# Minibinder design against a DUF3168 domain-containing protein

Target sequence: MSHPILALRTALRALLVADPELNALLGGARIYDEAPRGADPPYVTFGEASAKDWSAGSLNGRQHALSLVAWSSQGGDAELLAILERIAALAADPPLVLDGHRLVLLRVAAEETARPDKAGLRRAVIRLAALTEPL

Starting binder sequence: DRKRELREVIEEYREKLGRNARSRRFYDYLVRKYDSLDDGDVEALEPLIRLAREAIEFLDAEARRRAR

The two are predicted to dock like this:
Amino acid sequence: MSHPILALRTALRALLVADPELNALLGGARIYDEAPRGADPPYVTFGEASAKDWSAGSLNGRQHALSLVAWSSQGGDAELLAILERIAALAADPPLVLDGHRLVLLRVAAEETARPDKAGLRRAVIRLAALTEPL
Amino acid sequence: DRKRELREVIEEYREKLGRNARSRRFYDYLVRKYDSLDDGDVEALEPLIRLAREAIEFLDAEARRRAR
Repeated sequence: MSHPILALRTALRALLVADPELNALLGGARIYDEAPRGADPPYVTFGEASAKDWSAGSLNGRQHALSLVAWSSQGGDAELLAILERIAALAADPPLVLDGHRLVLLRVAAEETARPDKAGLRRAVIRLAALTEPL
Repeated sequence: DRKRELREVIEEYREKLGRNARSRRFYDYLVRKYDSLDDGDVEALEPLIRLAREAIEFLDAEARRRAR
């Protein structure tokens, strides 16, 4: 049985890597836990994740917050927002199978863009909220 | 009573979800918990009702975005 954070991340990564439309937007399966040094934009990285107890009475669950970060070297936000839009569509309650857990709910909680960094990379963050219960 | 309230919220969720079969996962979860919980399970019923209401609010927000 995997830790619920790992179970969710693993299933979500597999979903994203397998999507042809997202691969076309990224120019490949460019979805990383941590970007390789010198990685070519665009790409997506997993951001921070948390799972807190959501148990009450006979209910047993974990409430997740998880972020994904899209990166782009293009001027403007069009490429970033297209990537986020596709991720949001894929995250709209997908039929994920988690190792040792059941996904109860997954939804987009927030989306935001940020100013370019010193190297001129732009980023956008999509935040997901999820509820899981152990099998 | 809390179990009746949960049933009403589940019905509202189903109506707002519509015919989208891909997103029936949470509905099925709610029905499963409804079938297994007694009125005396207040500690489970209250957060479950709250969770379902939050999910309804999320669907309402999505519907507003699409209607533009």

The structures here are computed rather than measured, so every effect on binding is a prediction.

## Candidate 1: R25Q and F26K

The calculation strongly disfavors R25Q and F26K, both in binder helix 2. In the starting design, which is the first baseline, R25 forms a salt bridge with target D93 and a hydrogen bond to the backbone of target P94, while F26 rests against target V104 and L105. Glutamine removes the charge, and lysine puts a charge where a ring covers nonpolar surface. No reliable bound arrangement emerges, and either substitution could be responsible.

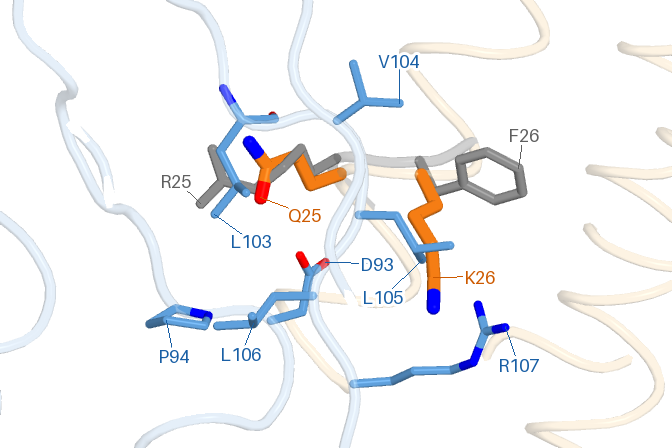
R25Q and F26K laid onto the baseline pose, with old side chains gray, new ones orange, and target residues including D93, V104 and L105 blue. Throughout, dashed lines are the polar contacts of just the one model drawn; the text counts only contacts that most of the models share.

## Candidate 2: R24V and R25Y

Combining R24V, in the loop before helix 2, with R25Y is predicted to diminish binding sharply. Binder R24 only grazes target D93, whereas R25 engages target D93, P94, L103 and V104. Neither replacement keeps a stable contact, and the binder shifts position. Losing the reach and charge of R25 is the likelier cause, though it is not isolated.

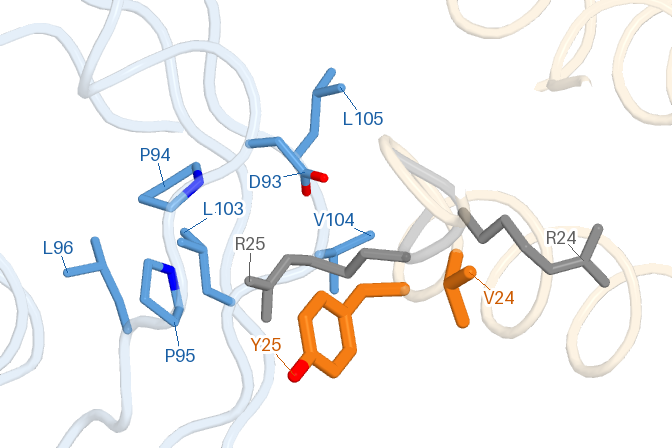
R24V and R25Y near target D93, P94, L103 and V104.

## Candidate 3: F26N and F58V

F26N in helix 2 and F58V in helix 3 are heavily disfavored. The baseline's F26 covers target V104 and L105, and its F58 lies against target R107. With both rings replaced by smaller side chains, the binder cannot be placed with confidence. As in candidate 1, this accompanies a polar residue at binder position 26, suggesting that this stretch of target strand needs a hydrophobic partner.

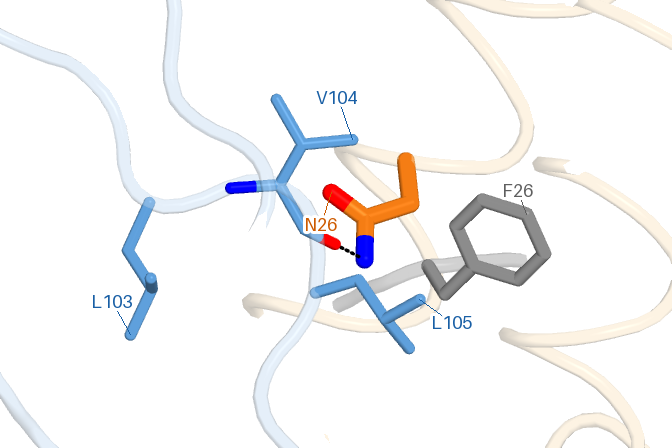
F26N beside target L103, V104 and L105.

## Candidate 4: L45F and L51Q

Predicted binding diminishes with L45F and L51Q, both in helix 3. Binder position 45 has no lasting contact with either side chain. Like the leucine it replaces, Q51 lies against target W54, and it also reaches target L131 and hydrogen-bonds to target Q63. Binder Y29 and D41 gain contacts, while R32 loses its salt bridge with target E133. These mixed changes do not clearly explain the decline.

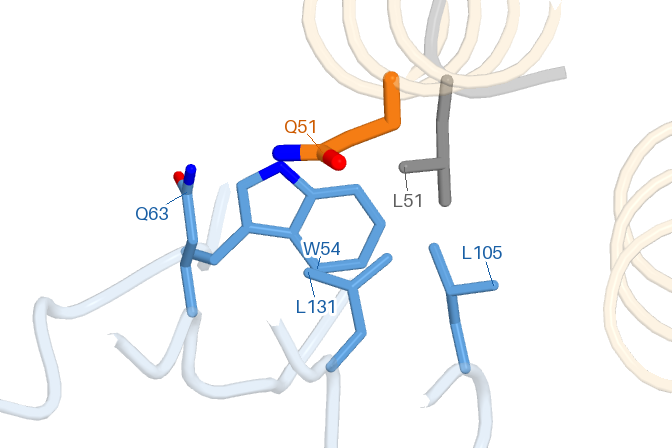
L51Q among target W54, Q63, L105 and L131.

## Candidate 5: D39P and L51Q

Paired with the loop substitution D39P, L51Q is again disfavored. Binder position 39 stays out of contact, and Q51 meets target W54 and L131. Binder D41 gains hydrogen bonding to target S58, and binder P47 settles against target W54, so the contacts offer no evident reason for the result. The starting design remains the baseline.

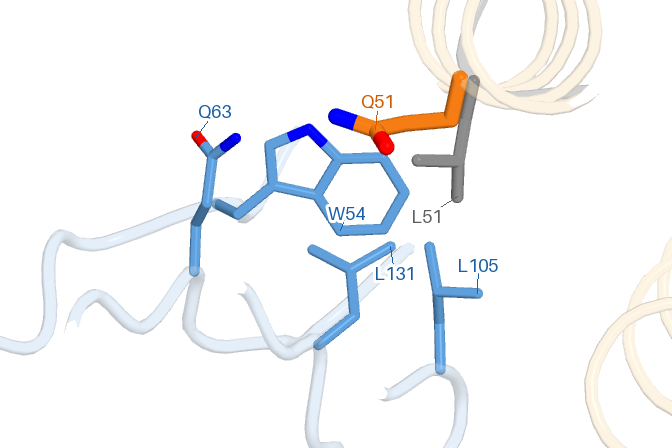
L51Q with target W54, Q63, L105 and L131 around it.

## Candidate 6: E12R and A55E

E12R in helix 1 and A55E in helix 3 are predicted to boost binding. Binder position 12 does not engage the target before or after. Nor does the short A55, but E55 reaches target L105 and forms a salt bridge with target R107. Glutamate plausibly suits this spot because its carbon stem can lie against leucine while its charged tip meets arginine. That makes A55E the likelier contributor, although it is not tested alone. Both substitutions enter the baseline.

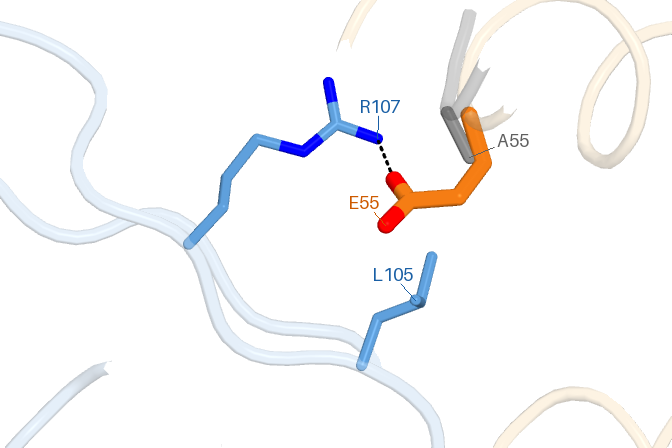
A55E next to target L105 and R107.

## Candidate 7: P47L and L51Q

The calculation favors P47L with L51Q, both in helix 3, and the pair is carried forward. Binder P47 only brushes the target, whereas L47 lies along the target loop at W54, S55 and A56. Binder Q51 gives up leucine's contact with target L105, but hydrogen-bonds to target W54 and rests against it and L131.

Leucine offers more nonpolar surface than proline and fits a helix more readily. Since L51Q also appears in two disfavored candidates, its value seems to depend on context, possibly on L47 or E55 a helical turn to either side.

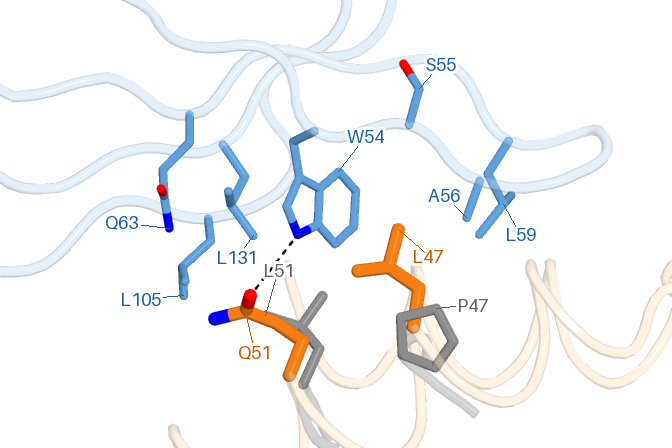
P47L and L51Q by target W54, S55, A56 and L131.

## Candidate 8: E55L and F58E

Introducing E55L and F58E into helix 3 diminishes predicted binding. Binder L55 keeps contact with target L105 but leaves target R107, whose salt bridge passes to binder E58. The F58 ring no longer lies against that arginine, and binder S23 loses its hold on target D93. A relocated salt bridge apparently does not replace the baseline's combination of charge pairing and packing.

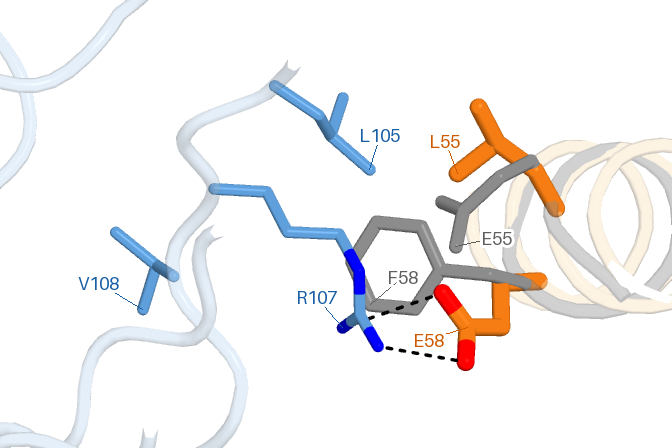
E55L and F58E opposite target L105, R107 and V108.

## Candidate 9: E8R and E43D

E8R in helix 1 and E43D in helix 3 leave predicted binding essentially unchanged. The charge reversal at binder position 8 occurs outside the interface, and binder D43 touches target A56 as the longer glutamate does. Neither substitution is kept.

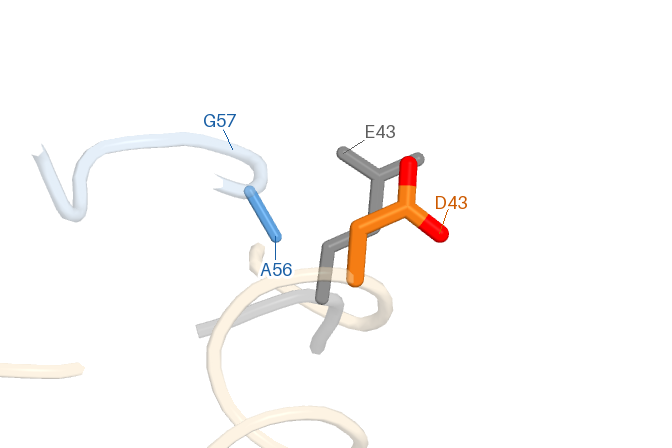
E43D near target A56 and G57.

## Candidate 10: A44S and Q51I

A large drop in predicted binding follows A44S and Q51I in helix 3. Binder S44 retains alanine's contact with target L59 and adds hydrogen bonds to the target backbone at A56, S58 and L59. Binder I51 still meets target W54 and L131, but its side chain cannot hydrogen-bond to the tryptophan. Binder L47 also loses target S55, and binder L48 loses target W54. A poorer fit around the tryptophan may outweigh the new bonds, though the effects of the substitutions cannot be separated.

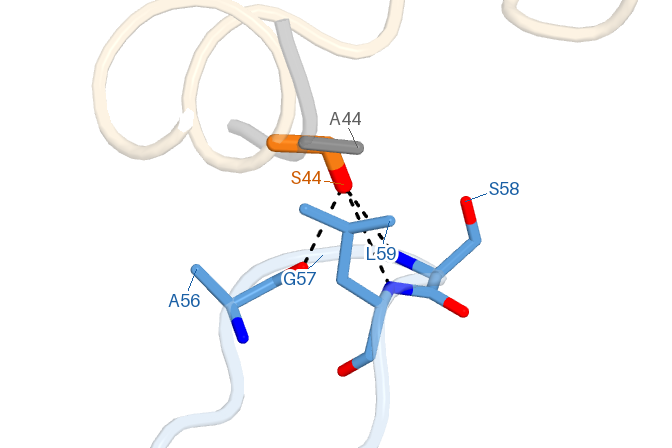
A44S beside target A56, G57, S58 and L59.

## Candidate 11: R19D and A21P

The calculation is indifferent to R19D and A21P, in the loop between helices 1 and 2, and the baseline stands. Neither position holds a target contact before or after. Binder S23 loses its interactions with target D93 at no evident cost, which suggests that they are dispensable.

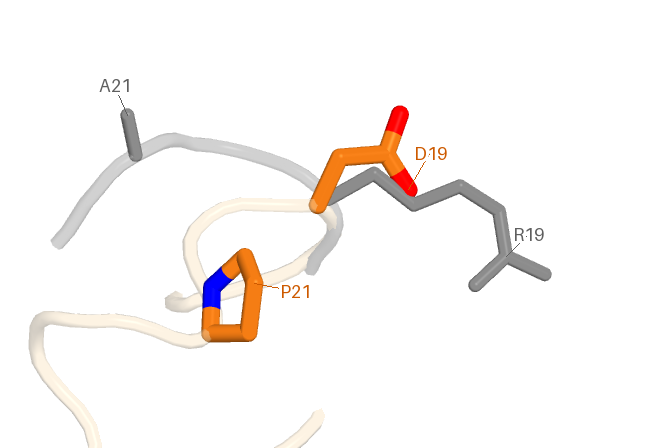
R19D and A21P, with the old binder laid onto the new pose and no target residue close enough to draw.

## Candidate 12: K33R and E54Y

With K33R in helix 2 and E54Y in helix 3, predicted binding stays about level. Binder R33 preserves lysine's contact with target L59 and its salt bridge with target E133, but comes near the like charge of target R102. Binder Y54 only skims target R107, where the glutamate has no stable contact. The interface gains little, and the pair is not adopted.

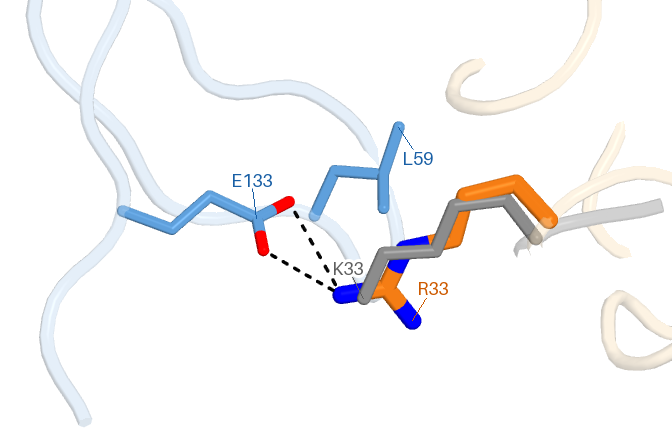
K33R with target L59 and E133.

## Candidate 13: D41N and A44V

D41N, in the loop before helix 3, and A44V, within that helix, are neither favored nor disfavored. Binder N41 loses the aspartate's hydrogen bonding to target S58, while the larger V44 touches target G57 as well as L59. Around target L59, binder L47 gains contact as binder K33 and L48 lose it. Gains and losses may offset each other, and the baseline is retained.

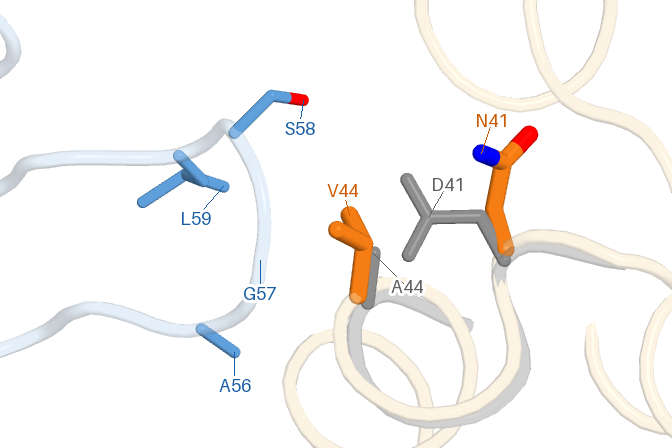
D41N and A44V along target A56, G57, S58 and L59.

## Candidate 14: R25Y and Y29L

The helix 2 substitutions R25Y and Y29L are predicted to diminish binding greatly. Binder Y25 keeps the hydrogen bond to the target P94 backbone and the contact with target V104, but loses target L103. Binder L29 still meets target W54 and V104, yet no longer reaches E133. Binder F26 gains a backbone hydrogen bond with target V104, while binder S23 and D41 lose hydrogen bonds.

Every candidate so far that replaces R25 is strongly disfavored. This points to a preference for arginine, although each also carries a second substitution.

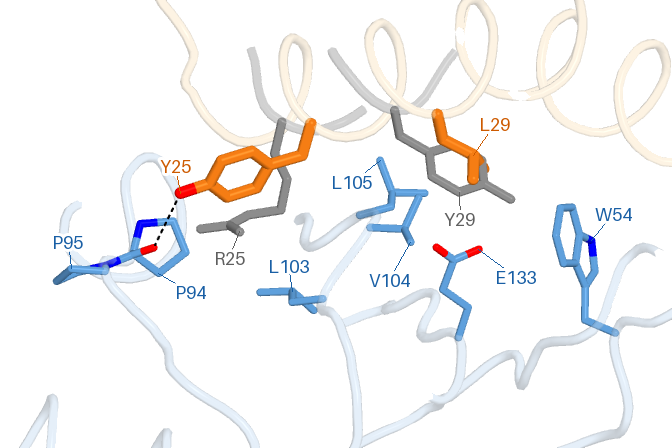
R25Y and Y29L facing target W54, P94, L103, V104 and E133.

## Candidate 15: E43H and L48V

E43H and L48V, both in helix 3, are disfavored by the calculation. Binder E43 rests against target A56, whereas H43 makes only glancing contact with target A56 and G57. Binder L48 spans target W54 and L59, but the shorter V48 reaches only L59. Reduced coverage of the tryptophan is a plausible cause, and the looser contact at position 43 may add to it.

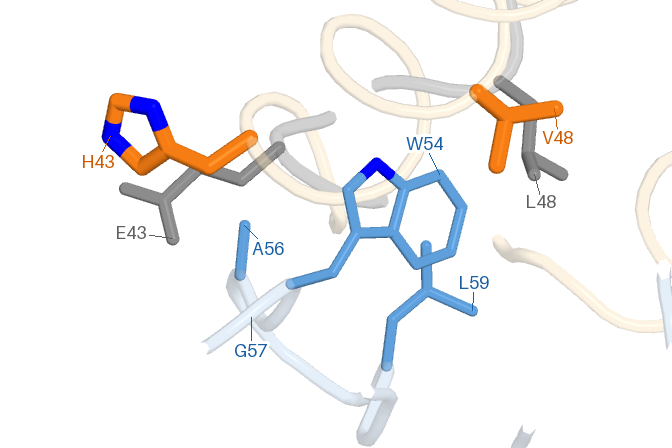
E43H and L48V near target W54, A56, G57 and L59.

## Candidate 16: S23T and A44T

Predicted binding hardly moves with S23T, in the loop before helix 2, and A44T in helix 3, so neither is carried forward. Binder T23 leaves target D93 and lightly touches target A92. Binder T44 stays against target L59 and hydrogen-bonds to the target backbone at A56 and S58, while binder D41 loses its bonding to S58. This looks like an even exchange. Tolerance of a hydroxyl here also hints that Q51I is the costlier substitution in candidate 10.

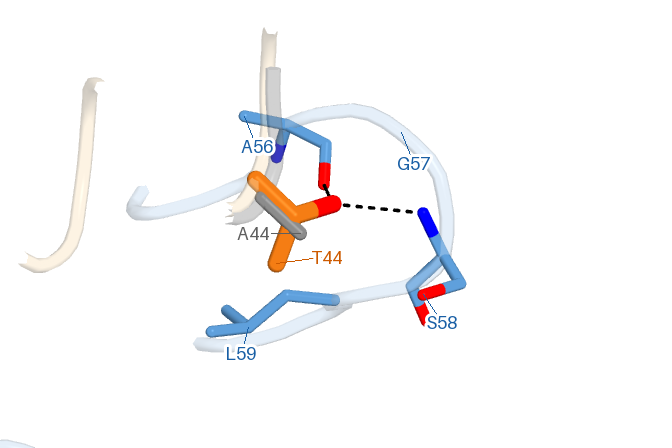
A44T next to target A56, G57, S58 and L59.

## Candidate 17: A44Q and E55W

The calculation disfavors A44Q and E55W, both in helix 3, by a wide margin. Binder Q44 touches target A56 as well as L59. Binder W55 still lies against target L105 and R107, but cannot form glutamate's salt bridge. Farther away, binder S23 loses target D93 and binder R25 loses target L103. The missing charge pair, or added bulk that alters how the binder sits, could account for the decline.

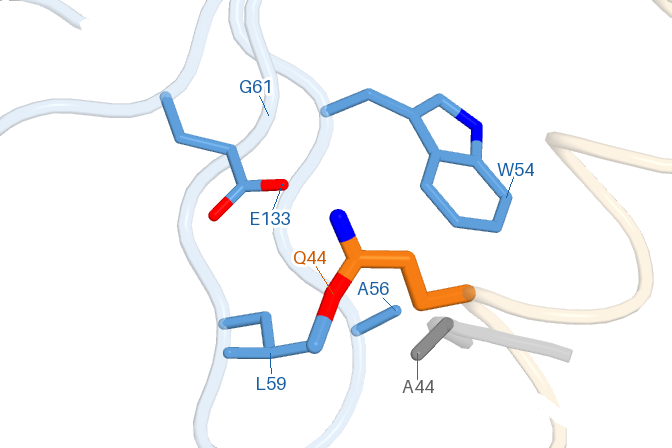
A44Q near target W54, A56 and L59, with the old binder laid onto the new pose.

## The final design

The best design is candidate 7, which carries E12R, P47L, L51Q and A55E and is strongly favored over the start, with a confidently predicted interface.

Final binder sequence: DRKRELREVIERYREKLGRNARSRRFYDYLVRKYDSLDDGDVEALELLIRQAREEIEFLDAEARRRAR

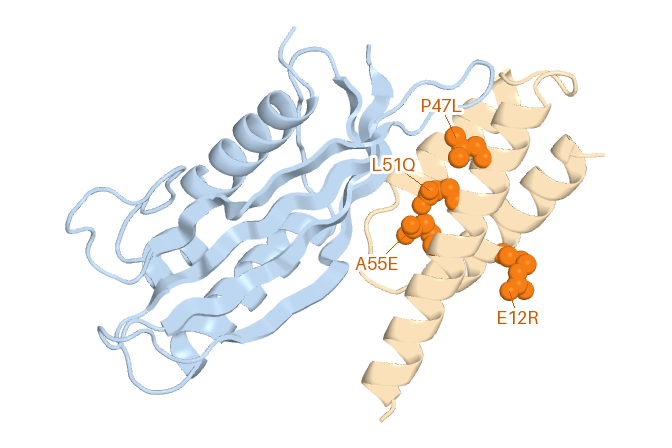
The whole final complex, with the target pale blue, the binder pale orange, and side chains that differ from the start as orange spheres.

## What this target wants from a binder

Because substitutions come in pairs, preferences at single positions are inferences. In binder helix 2, the predictions favor arginine at 25 to reach target P94, L103 and V104, a hydrophobic ring at 26 over target V104 and L105, and tyrosine at 29 spanning target W54, V104 and E133. Either lysine or arginine at 33 can pair with target E133.

In helix 3, they favor surrounding target W54 with leucines at 47 and 48 and a hydrogen-bonding glutamine at 51, which is favored only in designs that also carry L47 and E55. Binder position 44 accommodates alanine, valine or threonine against target L59. Target R107 is best matched by glutamate at 55 together with phenylalanine at 58.

The predictions argue against replacing binder R25, making position 26 polar, shortening L48 or removing the charge at 55. Added hydrogen bonds to the target loop around S58 do not reliably improve predicted binding, and the substitutions tried at binder positions 8, 19 and 21, outside the interface, make little difference.